The starting design was an antibody Fv directed at the bacterial molybdopterin synthase sulfur carrier subunit.

Target: MSVHVKYFASLRETIGRSSDEISITGPATVEQIWQQTTSGMQRPERVLVAINQEYADFAQVVNDGDEVAFFPPVTGG

Starting design: VH: EVQLQQSGPELVKPGASVKISCKTSGYTSKYYVAYWVKQSLGKSLEWIGGNNPVVRKITYKQFFKGKATLTVDKSSSTAYMELRSLTSEDSAVYYCARLDMGDDYDEEFWGQGTSVTVSS VL: DIVMTQSQKFMSTSVGDRVSVTCKSSQNVEFLVAWYQQKPGQSPKALIYSASKRYSGVPDHFTGSGSGTDFTLTISNVQSADLAEYFCQQSYSEVLTFGGGTKLEIK

Here is the predicted structure of the unmutated complex.
């Protein structure tokens, strides 16, 4: 199971990279993806998520081939 | 080349509403934030609010809640701001801006501004 | 709301000089500060994001620095075309705020 993770805007700098590609066995939530790709970094309350360019939340299940995009809060700059 | 084209100048009476459009043309990112800024003559920039349509998040500065309404029409690549119950205090130039969030770097584009003049 | 203070409203300099525009936030905003240039009669133009990263097409004589509460835009080898007003902006909060602006005059 292959998932494409992307970190956008200022989150790139906070995480230290713009993307990850991960392999998982079986279903995973966005929260589990976050924990795996960030090595357990505490999730900031203000991080927003989309799956395949659609609004999502951290409880949603991620499927094979999905793109999971993480954003800082909606704002300019 | 990305360009933001705002609708033309508005001269309106107190109490009226205006809806300013901001159309994006050219090469664009899948992920973006559209936001709006007020600049009264000779004054600083005031952020009004921002709209990230992919994650369905709209945020307003408290002063502008009830004054401004932000929308986006994805099919026409156009962002809108409606200002209601206009007074002379609303006379200003209004800018739209678009932050394109790319894979490795961001780009930010600004419209040319829309002058709104509220006169009796 | 987070207040962004640019204590110098006006600065005067000469072509070839090095000038620093400062900005102070009312609370820790980490590195989440952008800088904007507005030339007379024009729309604002984004110069710097994340305190120190230049947007595409921005000349390298514009340098951003700082973190926490104190931020600086440095303009080295000032050009006459750098005549403008400069604004800082924080994006740490969901509600963005701009500084009051600093007008740079070129002698």
């Amino acid at each position: 199971m292959s998932v494409h993770v992307k970190y956008f805007a200022s989150l790139r700098e906070t995480i230290g990279r713009s993307s990850d590609e991960i392999s998982i066995t079986g279903p995973a939530t966005v929260e589990q993806i976050w924990q795996q790709t960030t090595s357990g970094m505490q999730r900031p309350e203000r991080v927003l998520v989309a799956i395949n360019q659609e609004y999502a939340d951290f409880a949603q299940v991620v499927n094979d081939g999905d793109e999971v995009a993480f954003f800082p809060p909606v704002t300019g700059g | 080349e990305v360009q933001l084209q705002q609708s033309g100048p508005e001269l309106v009476k107190p109490g009226a509403s205006v809806k300013i459009s901001c159309k994006t043309s050219g090469y664009t990112s899948k992920y973006y934030v559209a936001y709006w800024v007020k600049q009264s003559l000779g004054k600083s920039l005031e952020w009004i609010g921002g709209n990230n349509p992919v994650v369905r998040k709209i945020t307003y500065k408290q002063f502008f809640k009830g004054k401004a309404t932000l929308t986006v029409d994805k099919s026409s690549s156009t962002a809108y701001m409606e200002l209601r119950s206009l007074t002379s205090e609303d006379s200003a130039v209004y800018y739209c801006a678009r932050l394109d969030m790319g894979d490795d770097y961001d780009e930010e584009f600004w419209g040319q501004g829309t002058s709104v003049t509220v006169s009796s | 709301d987070i207040v962004m203070t640019q204590s110098q409203k006006f600065m005067s300099t000469s072509v070839g000089d090095r000038v620093s525009v400062t900005c102070k936030s009312s609370q820790n905003v980490e590195f989440l500060v952008a800088w904007y240039q507005q030339k007379p009669g024009q729309s604002p133009k984004a110069l710097i994001y994340s305190a120190s990263k230049r947007y595409s097409g921005v000349p390298d004589h514009f340098t951003g620095s700082g973190s926490g509460t104190d931020f600086t835009l440095t303009i080295s080898n000032v050009q006459s075309a750098d005549l403008a007003e400069y604004f800082c902006q924080q994006s740490y909060s969901e509600v963005l705020t701009f500084g009051g602006g600093t007008k740079l005059e070129i002698k």

All structures and binding effects described here were predicted, and none was measured. Numbering is sequential along each chain. Binder residues are marked heavy or light, and all others belong to the target.

Heavy Tyr31, heavy Val55 and heavy Met101 covered a hydrophobic patch around target Phe8, Leu48 and Phe71. The acidic CDR-H3 loop paired with target Lys6 and Arg12, while both chains held the target's C-terminal tail from Pro73 to Gly76.

## Variant 1

Heavy Asp103Gly/heavy Asp106Ser/light Leu96Val replaced aspartates salt-bridged to Lys6 and Arg12, and a leucine resting on Thr75 and Gly76. The variant ranked far lower than the start. It could not be placed reliably on the target. Lost charge pairing was a plausible cause, though no swap was tested alone.

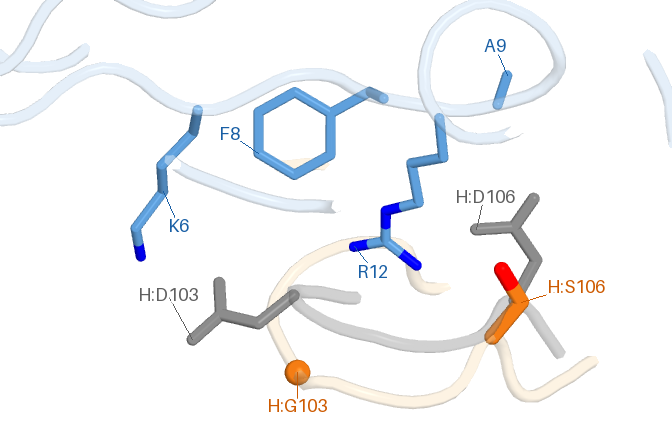
Heavy Asp103Gly/heavy Asp106Ser near target Lys6 and Arg12, with old side chains gray, new ones orange and target residues blue. Throughout, dashed lines are the polar contacts of just the one model drawn; the text follows the consensus of the predictions, so the two can differ.

## Variant 2

In heavy Tyr31Leu/heavy Asp106Asn/light Leu96Ile, the tyrosine had touched Phe8, Gln53, Ala69 and Phe71 and hydrogen-bonded to Glu67. The other residues had held Arg12 and the tail. This combination ranked far below the start and gave no dependable binding geometry. Leucine lacks tyrosine's ring and hydroxyl, and asparagine lacks aspartate's charge, so either loss may have mattered.

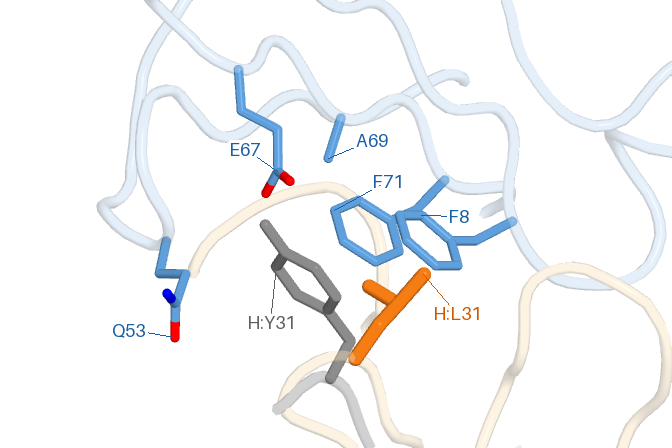
Heavy Tyr31Leu, laid onto the earlier pose, beside target Phe8, Glu67 and Phe71.

## Variant 3

Heavy Tyr105His changed a residue that only grazed Arg12. The ranking was essentially unchanged, and the swap was not kept. Histidine made equally marginal contact, suggesting that neither ring contributed much.

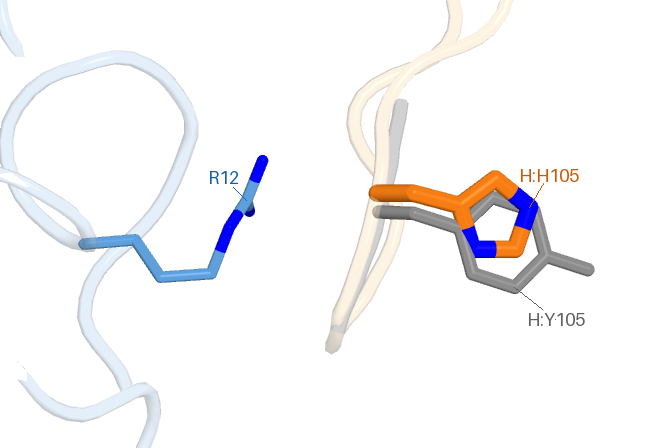
Heavy Tyr105His beside target Arg12.

## Variant 4

Light Ser50Ala removed the hydroxyl from a serine just within reach of Glu13. It ranked about level with the start, which remained the running best. Alanine settled against Glu13, but so small a contact apparently added little.

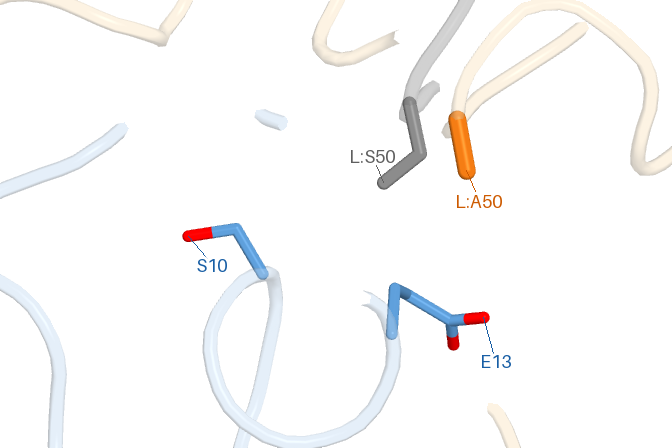
Light Ser50Ala near target Ser10 and Glu13.

## Variant 5

Heavy Lys57Tyr replaced a CDR-H2 lysine lying against Leu48 and Val74. The variant ranked higher and became the running best. Tyrosine lay against Leu48, Pro73 and Thr75. Nearby, heavy Val33 gained contact with Val74, heavy Val54 with Phe71, and heavy Val55 with Val49. A broad, uncharged ring probably suited this largely nonpolar surface better than a flexible, charged chain.

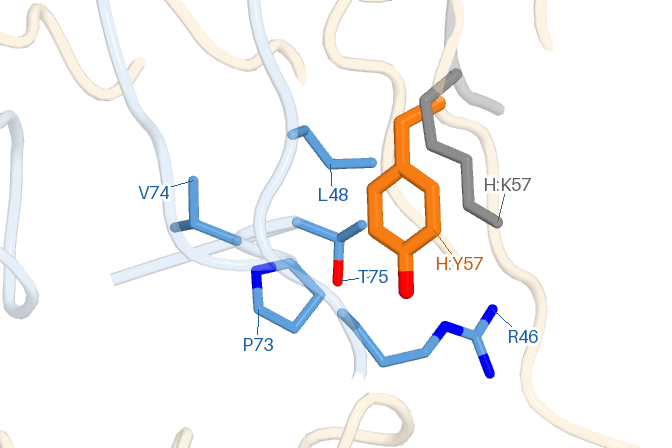
Heavy Lys57Tyr among target Leu48, Pro73, Val74 and Thr75.

## Variant 6

Heavy Tyr57Glu/heavy Met101Ile/light Glu94Asp altered the new tyrosine, a methionine on Phe71 and Val74, and a glutamate that touched Pro73 and had a backbone hydrogen bond with Thr75. The result ranked far lower than the running best. The binder shifted, and heavy Glu57 found no stable partner. Heavy Ile101 met Phe8 and light Asp94 paired with Arg46, but hydrogen bonds to Glu67 and the Tyr55 backbone disappeared. Placing a charge by Leu48 may have helped unsettle the interface.

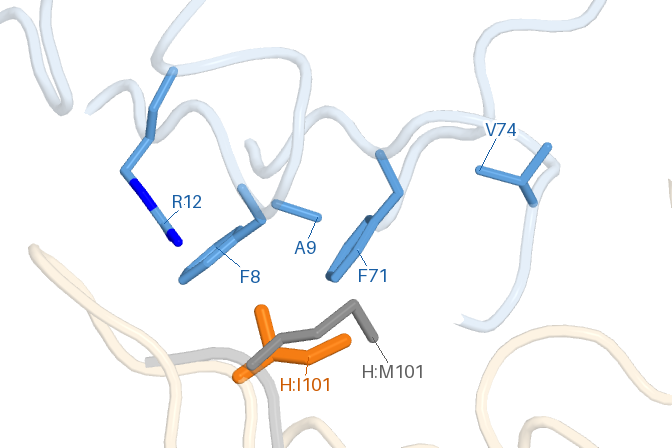
Heavy Met101Ile near target Phe8, Phe71 and Val74.

## Variant 7

Heavy Arg56Gly/heavy Met101Phe/light Glu94Asp changed the same methionine and glutamate, along with an arginine resting on Tyr55. It ranked lower. Phenylalanine covered Phe8, Ala9, Phe71 and Val74, but glycine lost Tyr55, and aspartate kept the Thr75 bond without reaching Pro73. Those losses may have outweighed any benefit from the ring.

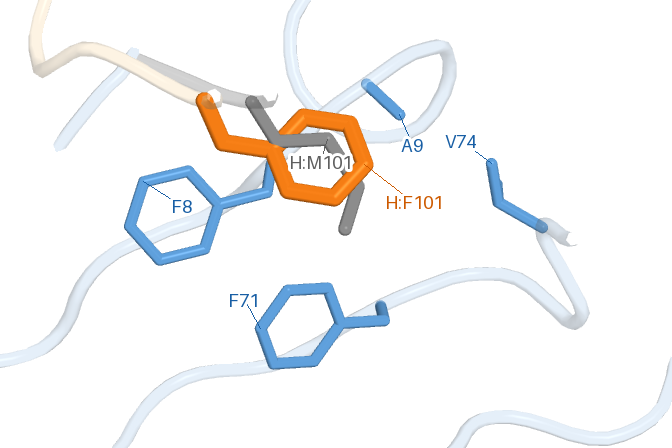
Heavy Met101Phe among target Phe8, Ala9, Phe71 and Val74.

## Variant 8

Heavy Asp104Glu lengthened a side chain hydrogen-bonded to Ser18. The ranking hardly moved, and the running best stood. Glutamate made the same bond, so either length seemed acceptable.

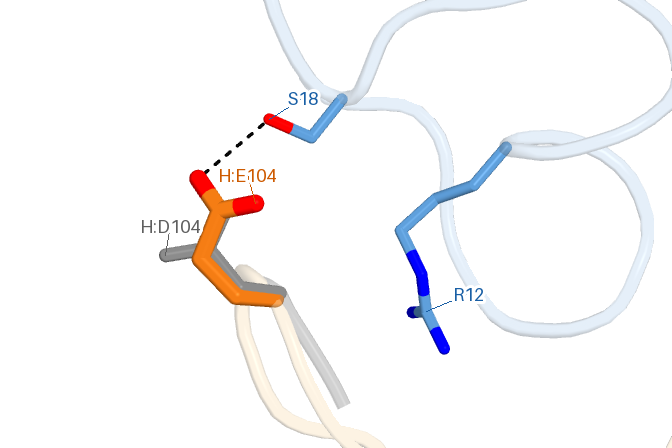
Heavy Asp104Glu beside target Arg12 and Ser18.

## Variant 9

Heavy Tyr35Ala/heavy Asp104Glu/light Glu94Ser combined that swap with changes to a tyrosine on Gly76 and the glutamate by Pro73 and Thr75. This variant ranked much lower. Alanine only skimmed the tail, neither of the other new residues held a lasting contact, and heavy Tyr57 and heavy Thr59 lost Thr75. Since heavy Asp104Glu alone was neutral, shrinking the side chains around the tail was the likelier cause.

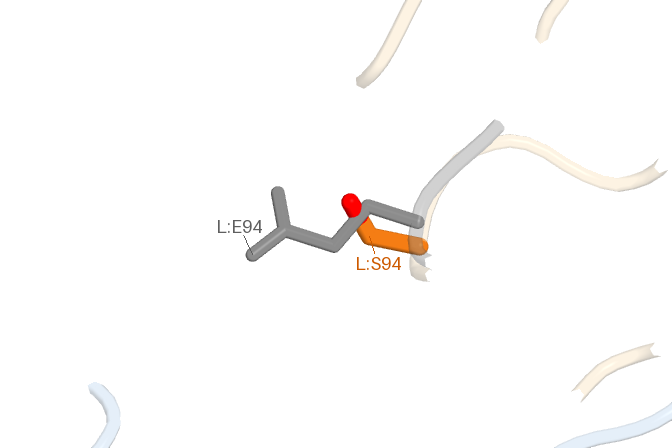
Light Glu94Ser, with the old binder laid onto the new pose and no target residue close enough to draw.

## Variant 10

Heavy Tyr105Asp/heavy Asp106Tyr/light Leu96Arg replaced the tyrosine grazing Arg12, the aspartate salt-bridged to it, and the leucine on Gly76. The design ranked below the running best. Heavy Tyr106 hydrogen-bonded to Arg12 and the Ala9 backbone, and light Arg96 to the backbone of Thr75 and Gly76. These bonds may not have repaid the lost salt bridge and reduced packing on Phe71, Val74 and Thr75.

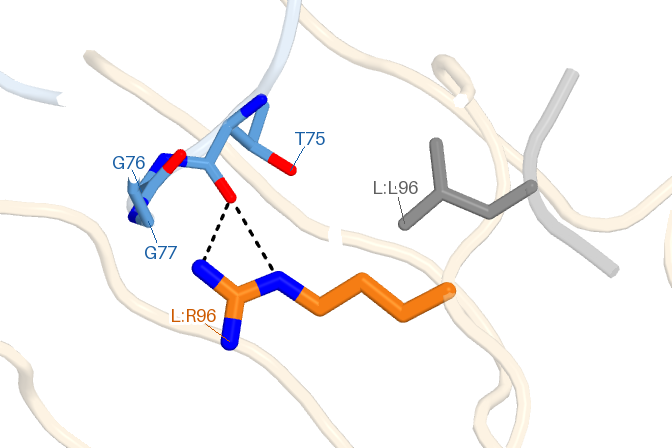
Light Leu96Arg beside target Thr75, Gly76 and Gly77.

## Variant 11

Heavy Tyr105His, at the fringe of Arg12, was repeated with heavy Tyr57 now present. Again the rank was about the same, and the swap was dropped. Histidine still only brushed Arg12, consistent with a peripheral role.

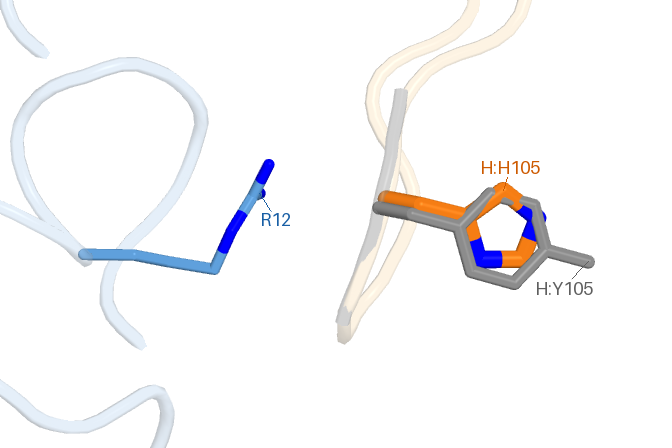
Heavy Tyr105His near target Arg12.

## Variant 12

Heavy Tyr35Lys exchanged the ring lying against Gly76 for a charged chain. This single swap ranked lower. Lysine scarcely reached Thr75 and Gly76, and although heavy Leu99 picked up Gly76, heavy Val33 lost Val74 and light Glu94 lost its Thr75 bond. The flat ring probably supported the glycine backbone better.

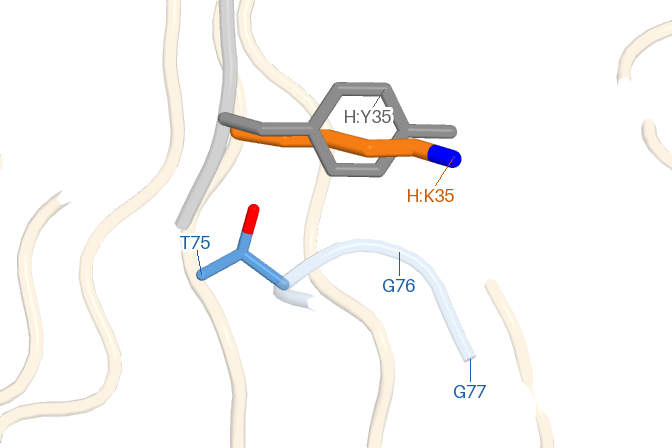
Heavy Tyr35Lys beside target Thr75, Gly76 and Gly77.

## Variant 13

Heavy Asn52Met/heavy Tyr57Gln/light Lys53Ile changed an asparagine loosely near Phe71 and Val74, the tyrosine spanning Leu48 and the tail, and a lysine salt-bridged to Glu13. It ranked on a par with the running best and was not retained. Methionine met Phe71, glutamine kept Leu48 and Pro73 while hydrogen-bonding to the latter's backbone, and isoleucine rested on Glu13. Gains and losses may have cancelled.

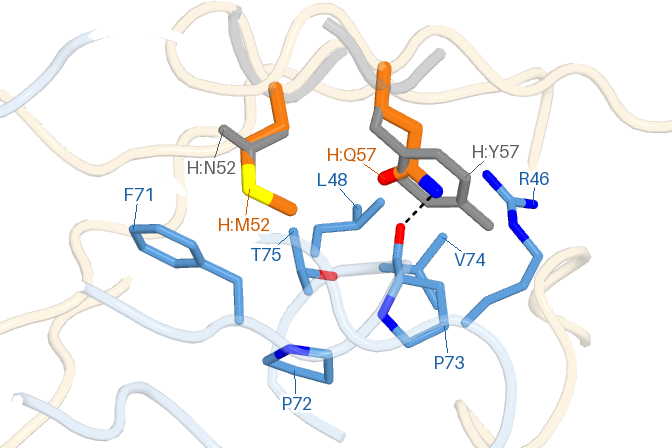
Heavy Asn52Met/heavy Tyr57Gln near target Leu48, Phe71 and Pro73.

## Variant 14

Heavy Asn52Leu/heavy Gly102Leu/heavy Asp104Glu altered the same asparagine, a glycine with a backbone hydrogen bond to Arg12, and the aspartate bonded to Ser18. The variant ranked higher, and all three swaps were carried forward. Heavy Leu52 lightly touched Leu48, Phe71, Pro72 and Val74. The existing bonds persisted, heavy Glu104 added a backbone bond with Arg12, and light Leu96 regained Thr75. The glutamate had been neutral alone, which suggested a role for one or both leucines, but the contacts did not clearly explain the gain.

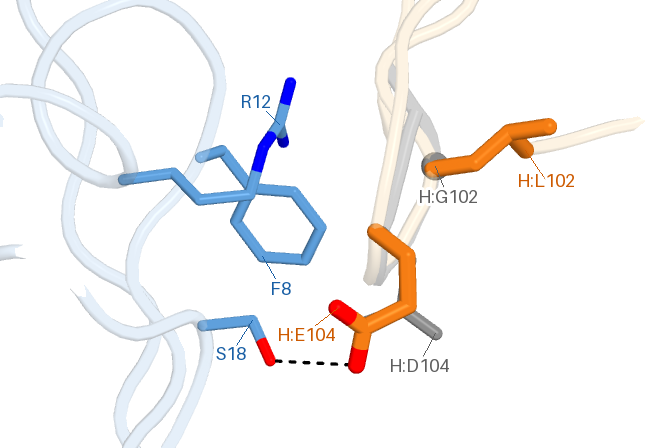
Heavy Gly102Leu/heavy Asp104Glu near target Phe8, Arg12 and Ser18.

## Variant 15

Heavy Leu52Phe enlarged the leucine sitting loosely among Leu48, Phe71, Pro72 and Val74. It ranked higher and replaced the running best. The ring pressed against Phe71, although heavy Val54 lost Phe71 and heavy Val55 lost Val49. Phenylalanine probably filled space that leucine had left open.

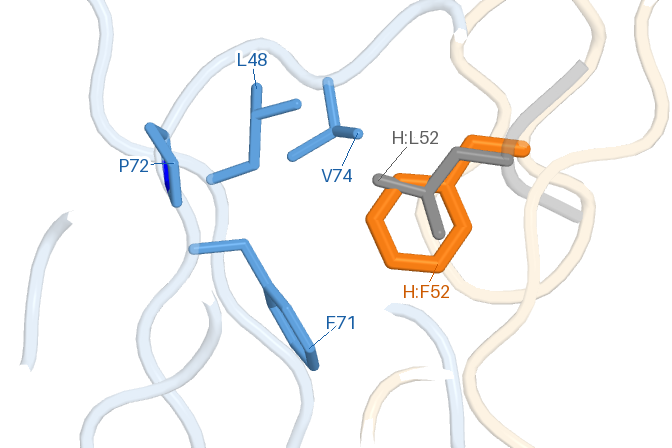
Heavy Leu52Phe among target Leu48, Phe71, Pro72 and Val74.

## The final design

Variant 15 was the best overall, ranking far higher than the start with a confidently predicted interface. It carried heavy Asn52Phe/heavy Lys57Tyr/heavy Gly102Leu/heavy Asp104Glu.

Final design: VH: EVQLQQSGPELVKPGASVKISCKTSGYTSKYYVAYWVKQSLGKSLEWIGGNFPVVRYITYKQFFKGKATLTVDKSSSTAYMELRSLTSEDSAVYYCARLDMLDEYDEEFWGQGTSVTVSS VL: DIVMTQSQKFMSTSVGDRVSVTCKSSQNVEFLVAWYQQKPGQSPKALIYSASKRYSGVPDHFTGSGSGTDFTLTISNVQSADLAEYFCQQSYSEVLTFGGGTKLEIK

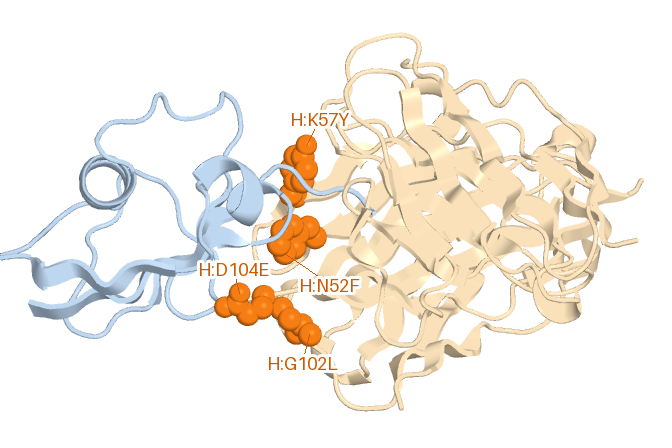
The final complex, with the target pale blue, the binder pale orange and side chains that differ from the start as orange spheres.

## What the target favored

The predictions favored aromatic side chains on the target's hydrophobic patch and tail. Single swaps supported heavy Phe52 against Phe71, heavy Tyr57 across Leu48 and Pro73, and heavy Tyr35 against Gly76. Heavy position 104 accepted either acidic residue, and heavy position 105 either tyrosine or histidine.

Less direct evidence, from combined swaps, favored leucine at heavy position 102 and keeping heavy Tyr31 and heavy Met101 on the patch, heavy Arg56 on Tyr55, and light Glu94 and light Leu96 along the tail. It also favored the negative charges of heavy Asp103 and heavy Asp106 opposite Lys6 and Arg12. The changes to avoid, by these predictions, were charged residues at heavy positions 35 and 57, removal of the CDR-H3 salt bridges, and small side chains around the tail.